Substitutions in a nanobody against a Soonwooa T9SS type A sorting domain-containing protein

The starting nanobody sat across several strands and an adjoining loop of its target, a T9SS type A sorting domain-containing protein from Soonwooa sp. All structures and binding outcomes here were computed, not measured.

Target sequence: MVASNGVKASKLTVNVYPNLVIDDINIDLRTSKDGVAKIELYSLDGKLLKYENENLSNGINHIKVVFAQAAKGTKNLILVINTPEGNRISKKLVIK

Starting nanobody: EVQLVESGGGLVQAGGSLRLSCVASGITGELVWMAWYRQPPGNERDWVATIFAGYTFYADSVKGRFTVSRDNAKNTLYLQMNSLEPEDTATYYCWDVFRDIWGQGTLVTVSS

This is the structural model for those sequences.
């Protein structure tokens, strides 16, 4: 993948994978400045389950969040990323 | 600055229906993550339903009877409550999770 000023680099703000998560979440996040990202995992009722800070650099960042899956079956969680720019990105996760 | 106001509560017979509204005012942006909670008389607040970016989730006690929805043009969250039971009697609150703002609540009373 060419990291350039092209459409791909300017439009890829966040990618969270895999779609069906077992133990870890991978986050590809583009930021416009250096700083700390706050990464939070919540239950559907709004309770905070896990919190991490990550030091990021301007440009593309690759973050891995490791969590233990305690419950069997399908889980729905909400991932919240507060970027160094002050933006909030949120995604629903399905945990296997 | 941002306010949530619930409405639509009232007295209804068991088996009946009500539609609650939660109107958000003073907001800049979307209502991305919203929830309904209820507080039965003399008890703590219990989670009822969540809407997150178009996905909906429900407590087991209300699945199949309650439906949460959102009208972004009106900045309004709805809770459609069908097949009401006396155990659904409570003050219902909406919560904007990201903004951490609660409404004042609307009372629902279900008579047997």
């Amino acid at each position: 993948m060419v990291a350039s000023n092209g459409v791909k680099a300017s439009k890829l703000t966040v990618n969270v994978y895999p779609n069906l998560v077992i133990d870890d979440i991978n986050i590809d996040l583009r930021t416009s400045k250096d700083g700390v990202a706050k990464i939070e995992l919540y239950s559907l009722d709004g309770k905070l389950l896990k919190y991490e800070n990550e030091n990021l650099s301007n440009g593309i960042n690759h973050i891995k969040v490791v969590f233990a899956q305690a419950a069997k079956g399908t889980k729905n969680l909400i991932l919240v990323i507060n970027t160094p720019e002050g933006n909030r990105i949120s995604k629903k996760l399905v945990i296997k | 600055e941002v306010q949530l106001v619930e409405s639509g509560g009232g007295l209804v017979q068991a088996g009946g229906s009500l539609r609650l509204s939660c109107v958000a005012s003073g907001i800049t942006g979307e209502l991305v993550w919203m929830a309904w909670y209820r507080q039965p008389p003399g008890n703590e607040r219990d989670w009822v339903a969540t809407i997150f970016a178009g996905y909906t989730f429900y407590a087991d006690s209300v699945k199949g009877r309650f439906t949460v929805s959102r009208d972004n043009a009106k900045n309004t969250l709805y809770l459609q409550m069908n097949s009401l039971e006396p155990e659904d009697t409570a003050t219902y609150y909406c919560w904007d999770v990201f903004r951490d703002i609660w409404g004042q609540g609307t009372l629902v009373t279900v008579s047997s």

Numbering is sequential along each chain, not by an antibody scheme. At the target's loop, binder Tyr37 and Thr50 hydrogen-bonded to the backbones of Asp45 and Leu44, respectively, while binder Trp47 lay against Asp45 and Trp95 against Gly46. Trp33 in CDR1 bridged loop and strands. Phe52, Tyr55 and Phe57 in CDR2 gathered around target Lys92, and Phe98 in CDR3 covered target Val80, Arg88 and Ser90. This design was the first baseline.

1. W33H with F52I was strongly disfavored by the calculation. Binder Trp33 had touched target Tyr42, Gly46 and Ile78, and binder Phe52 had covered Ile78 and the Ser90 to Lys92 stretch. The mutant could not be placed reliably, perhaps because both replacements offered less nonpolar surface.

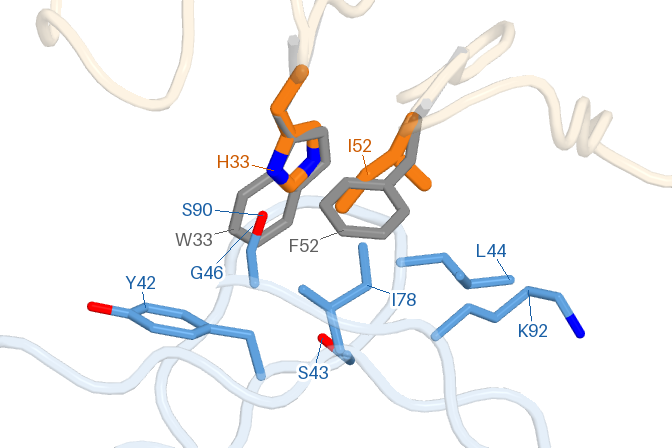
W33H and F52I on the baseline pose near target Tyr42, Ile78 and Lys92, with old side chains gray, new ones orange and target residues blue. Each close-up shows one of several predicted models, with close polar atoms joined by dashes; the text goes by what most predictions agree on, which may be fewer bonds.

2. The calculation also strongly disfavored V32L with F52M. Val32 in CDR1 had only grazed target Ser90, whereas methionine replaced a rigid, well-packed ring with a flexible chain. No dependable pose emerged, and the two effects could not be separated.

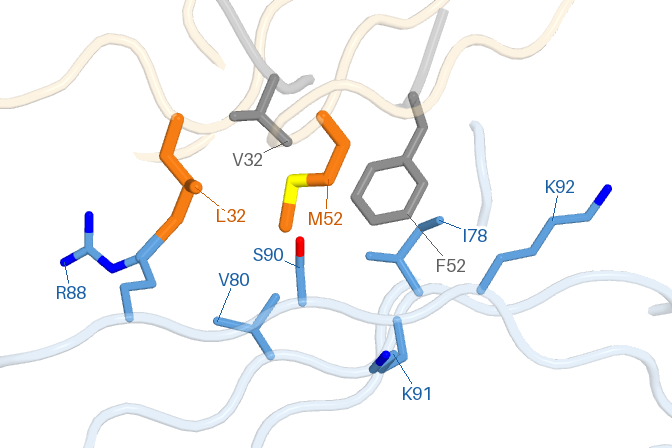
V32L and F52M beside target Ile78, Ser90 and Lys92.

3. T50N plus F98W was heavily disfavored. The binding mode became uncertain. Asparagine may have disturbed the hydrogen bond to target Leu44, or the larger indole may have fitted poorly against target Val80 and Arg88.

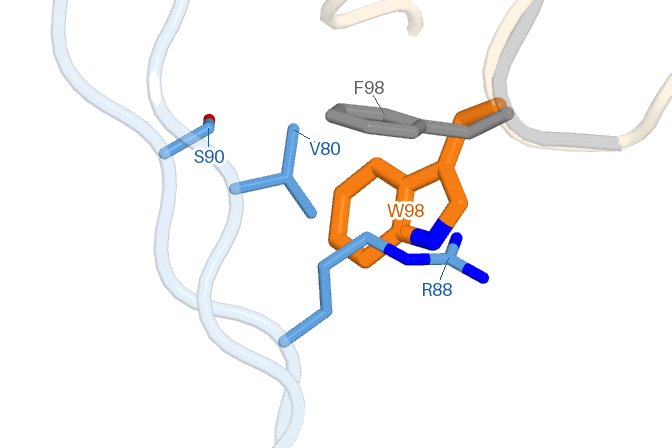
F98W on the baseline pose, near target Val80, Arg88 and Ser90.

4. Combining Y55G and W95F gave a strongly disfavored mutant. Glycine removed the ring beside target Lys92, and phenylalanine shrank the one over target Gly46. Either loss might explain why no clear pose was found.

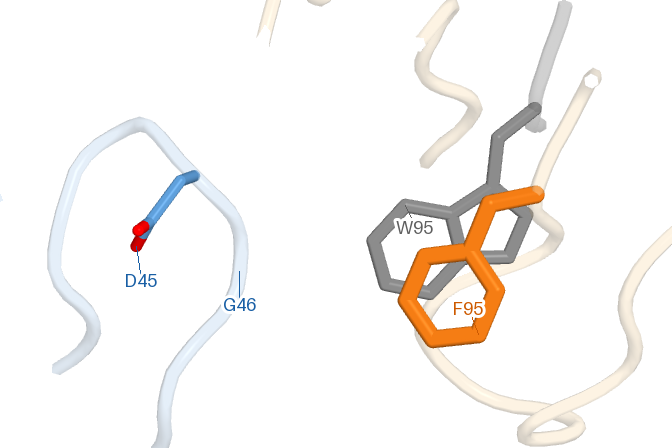
W95F beside target Asp45 and Gly46.

5. A53N was favored and became the baseline. Ala53 in CDR2 had made no stable target contact, while the longer, polar asparagine just reached target Ser90. So light a touch did not clearly explain the gain.

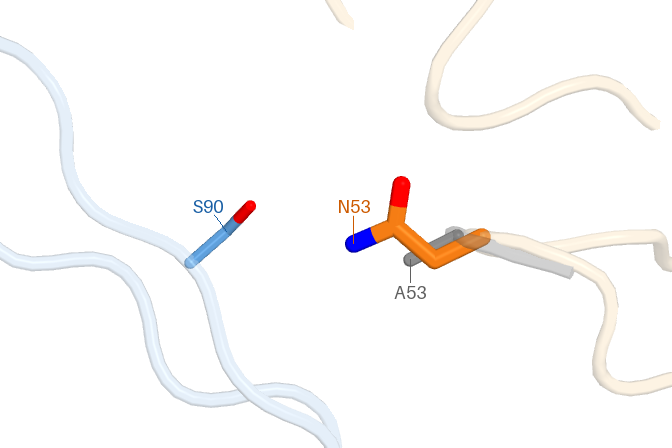
A53N beside target Ser90.

6. The calculation disfavored Y55W, and tyrosine stayed. Both rings lay against target Lys92, so the larger one found no new partner in this setting. The contacts did not reveal why it fared worse.

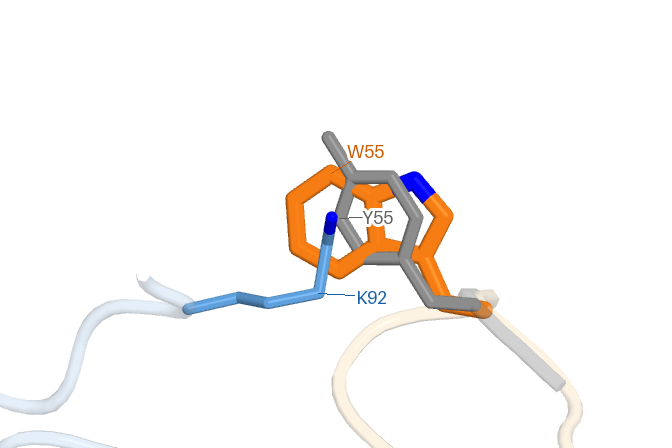
Y55W beside target Lys92.

7. F52L together with Y55W was favored, and both were carried forward. Binder Leu52 kept only target Ile78, while binder Trp55 spread over Ile78, Ser90, Lys91 and Lys92. Since Y55W alone had been disfavored, the smaller leucine probably made room for the indole. Elsewhere, binder Trp47, Val97 and Phe98 gained target Leu44, Gly46 and Tyr42, respectively, while Phe57 lost target Asn76 and Phe98 lost target Ser90.

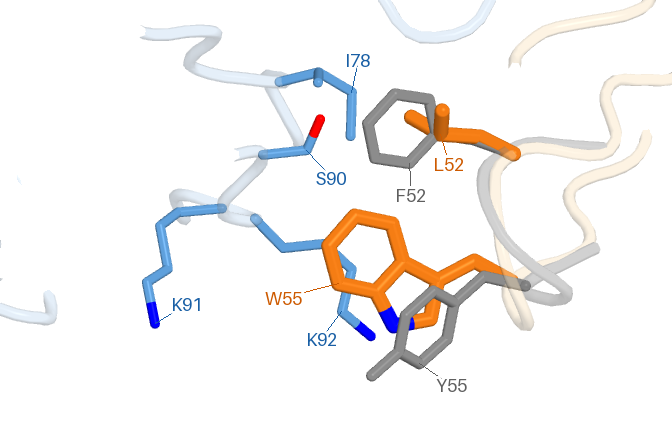
F52L and Y55W near target Ile78 and Ser90 to Lys92, with the old binder laid onto the new pose.

8. The mutant carrying W33R, L52S and F98V was strongly disfavored. It had no reliable placement. Charged and polar side chains replaced two hydrophobic partners of target Ile78, and valine removed the ring against target Tyr42, Val80 and Arg88, plausibly eroding the nonpolar interface.

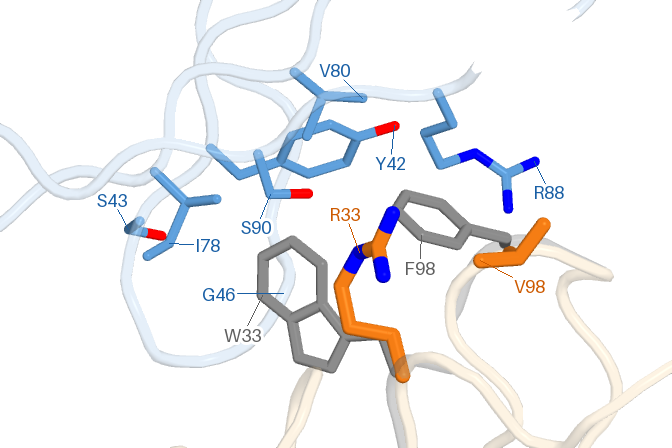
W33R and F98V on the baseline pose, near target Tyr42, Ile78 and Val80.

9. The reversion W55Y was heavily disfavored. No convincing pose remained, suggesting that tyrosine could not cover target Ser90 to Lys92 without binder Phe52 beside it. F52L and Y55W were thus each disfavored alone but favored together.

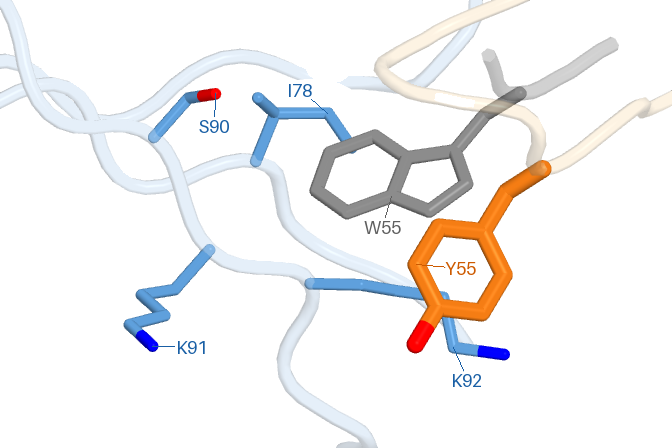
W55Y beside target Ile78 and Ser90 to Lys92.

10. The calculation strongly disfavored F57Y, W95I and V97D in combination. Binder Phe57 had contacted target Leu44, Ile78 and Lys92, while Trp95 and Val97 in CDR3 had covered target Gly46. A buried hydroxyl or carboxylate, or the lost indole, could have been costly, but the pose was too uncertain to tell.

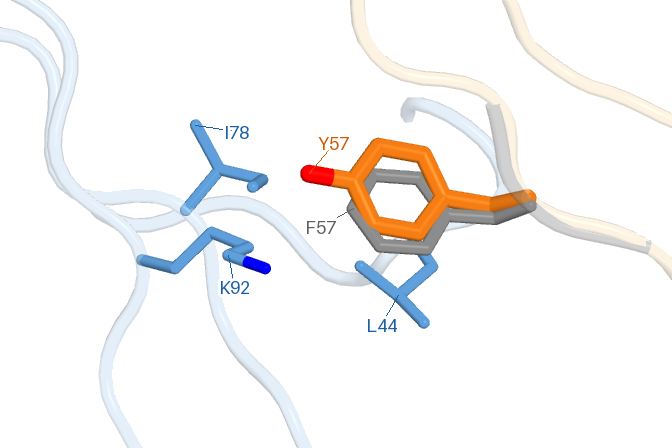
F57Y on the baseline pose, near target Leu44, Ile78 and Lys92.

11. W33F, N53D and V97Y together were strongly disfavored. They shrank the ring facing target Tyr42 and Ile78, put a charge near target Ser90 and added bulk over target Gly46. The complex was not modelled with confidence, and no single substitution could be blamed.

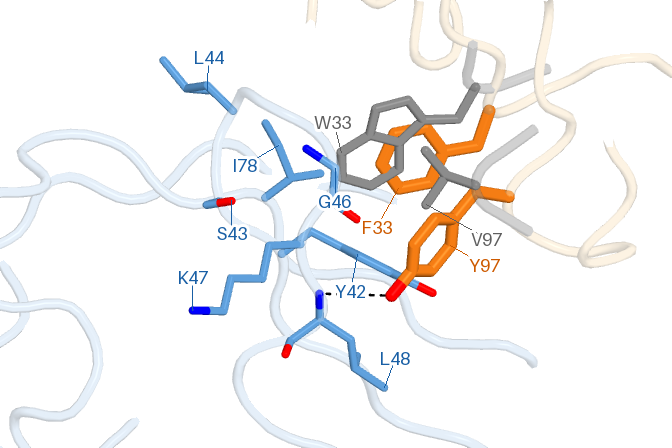
W33F and V97Y near target Tyr42, Gly46 and Ile78.

12. W55Q was disfavored by a wide margin. Glutamine merely brushed target Lys92 and lost the indole's contacts with Ile78, Ser90 and Lys91. This strand surface appeared to suit a broad ring, which can lie along lysine's hydrocarbon stem, better than a flexible amide.

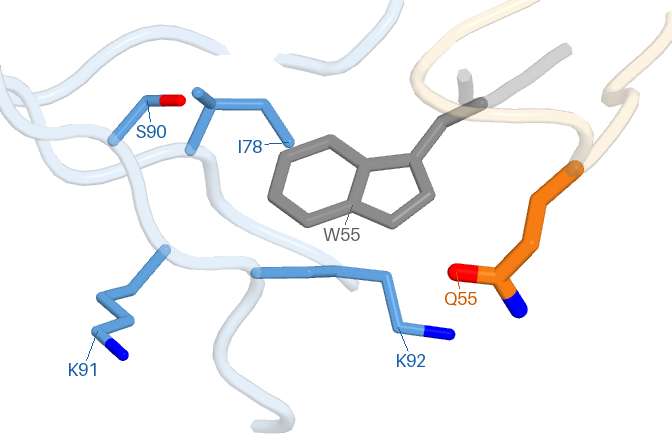
W55Q beside target Ile78 and Ser90 to Lys92.

13. N53H was neither favored nor disfavored, so asparagine was retained. Histidine turned a glancing contact with target Ser90 into a hydrogen bond, which may only have repaid the cost of displacing water.

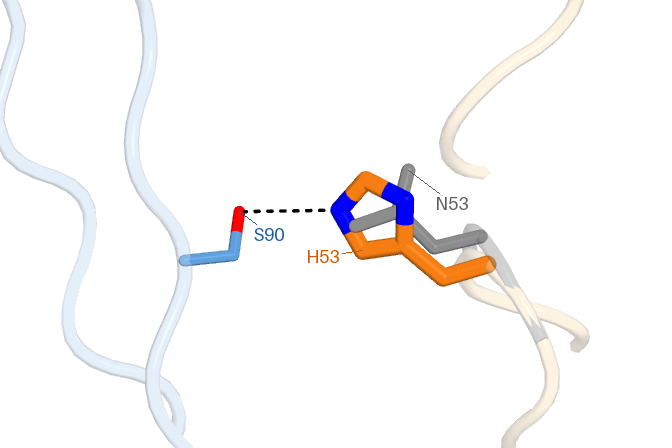
N53H beside target Ser90.

14. Introducing W33Y, L52F and F57L gave a heavily disfavored mutant. Its position on the target was unresolved. It reduced the side chains facing target Tyr42 and Leu44 and restored the binder's previously disfavored pairing of Phe52 with Trp55, any of which may have contributed.

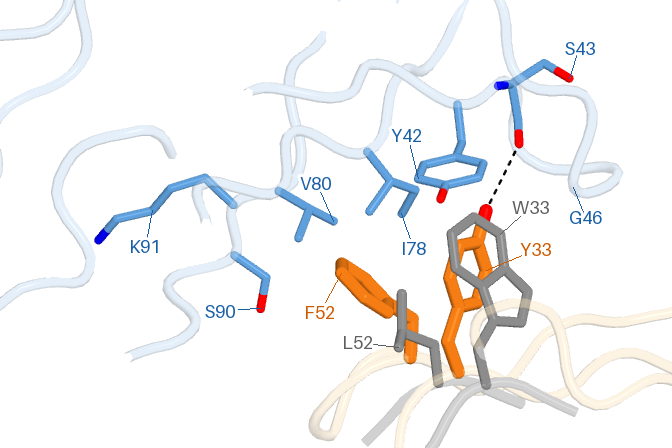
W33Y and L52F near target Tyr42, Ile78 and Ser90.

15. The calculation strongly disfavored W55H with F98N. Smaller, more polar residues replaced the rings over target Ser90 to Lys92 and over Tyr42, Val80 and Arg88. Lost packing was a likely reason that no trustworthy pose resulted.

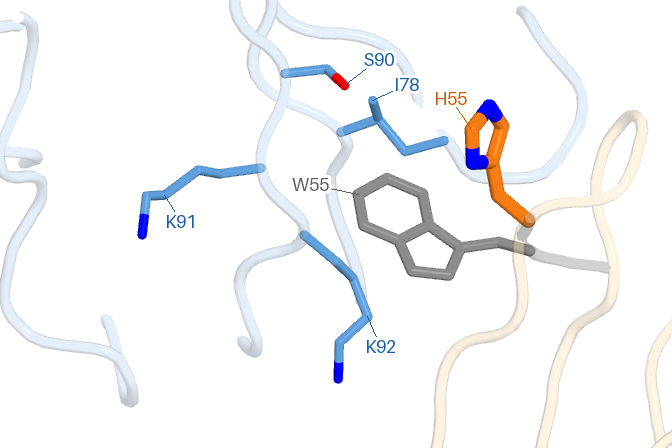
W55H beside target Ile78 and Ser90 to Lys92.

16. E30G, W33F and G54E were favored together and entered the baseline. Binder Phe33 kept target Tyr42, Gly46 and Ile78 but lost Leu44. Binder Val97 gained target Tyr42, and Trp55 lost target Ile78. Binder positions 30 and 54 made no lasting target contact before or after. Phenylalanine was therefore acceptable at position 33 in this setting, but the contacts did not identify the source of the gain.

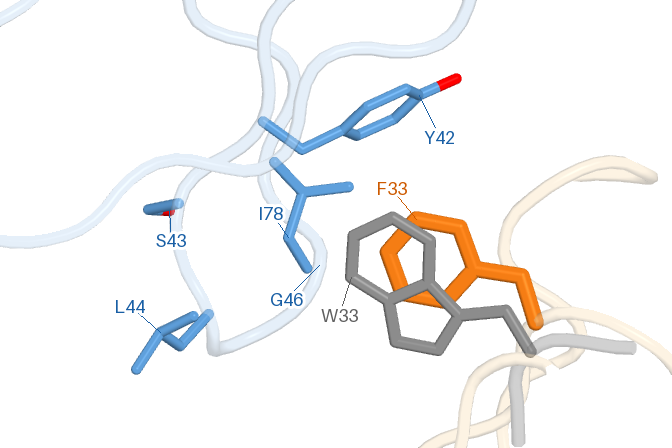
W33F near target Tyr42, Leu44, Gly46 and Ile78.

17. F57L was strongly disfavored. Binder Phe57 had spanned target Leu44 and Lys92, whereas leucine reached only Leu44. Hydrophobic character alone seemed insufficient without the ring's reach from loop to strand.

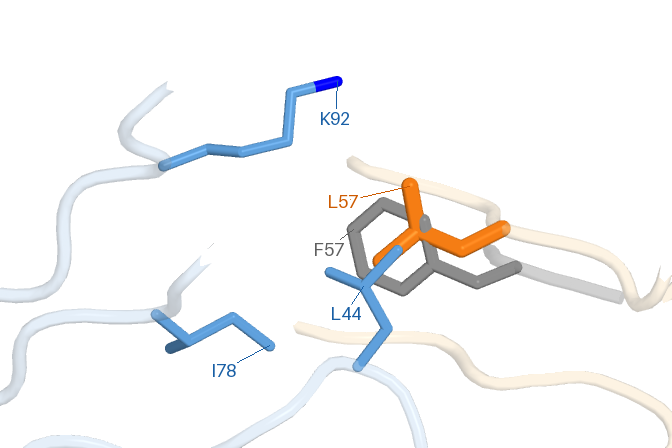
F57L beside target Leu44, Ile78 and Lys92.

The best design was mutant 16, carrying E30G, W33F, F52L, A53N, G54E and Y55W. The calculation strongly favored it over the start, and its interface was predicted with moderate confidence.

Final nanobody: EVQLVESGGGLVQAGGSLRLSCVASGITGGLVFMAWYRQPPGNERDWVATILNEWTFYADSVKGRFTVSRDNAKNTLYLQMNSLEPEDTATYYCWDVFRDIWGQGTLVTVSS

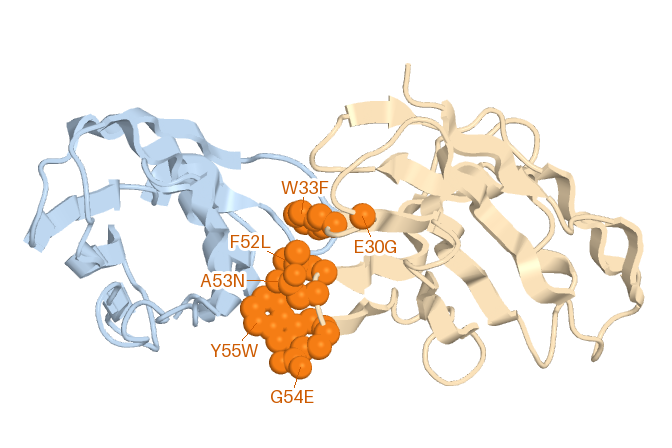
The final complex, with the target pale blue, the binder pale orange and side chains that differ from the start as orange spheres.

Overall, the predictions favored a largely aromatic binder face over the target's strands and its Leu44 to Gly46 loop. The clearest preferences were for binder Trp55 along target Ser90 to Lys92, paired with the smaller Leu52 on target Ile78, and for Phe57 linking target Leu44 and Lys92. Binder position 33 accommodated tryptophan or, in one combination, phenylalanine, and position 53 suited asparagine or histidine.

The best design also kept backbone-directed hydrogen bonds from binder Tyr37 and Thr50, loop packing by Trp47, Trp95 and Val97, and Phe98 against target Tyr42, Val80 and Arg88, although none of these was varied alone. The predictions disfavored shrinking binder Trp55 or Phe57, changing only one member of the 52 and 55 pair, and replacing several hydrophobic contact residues at once with smaller or polar ones.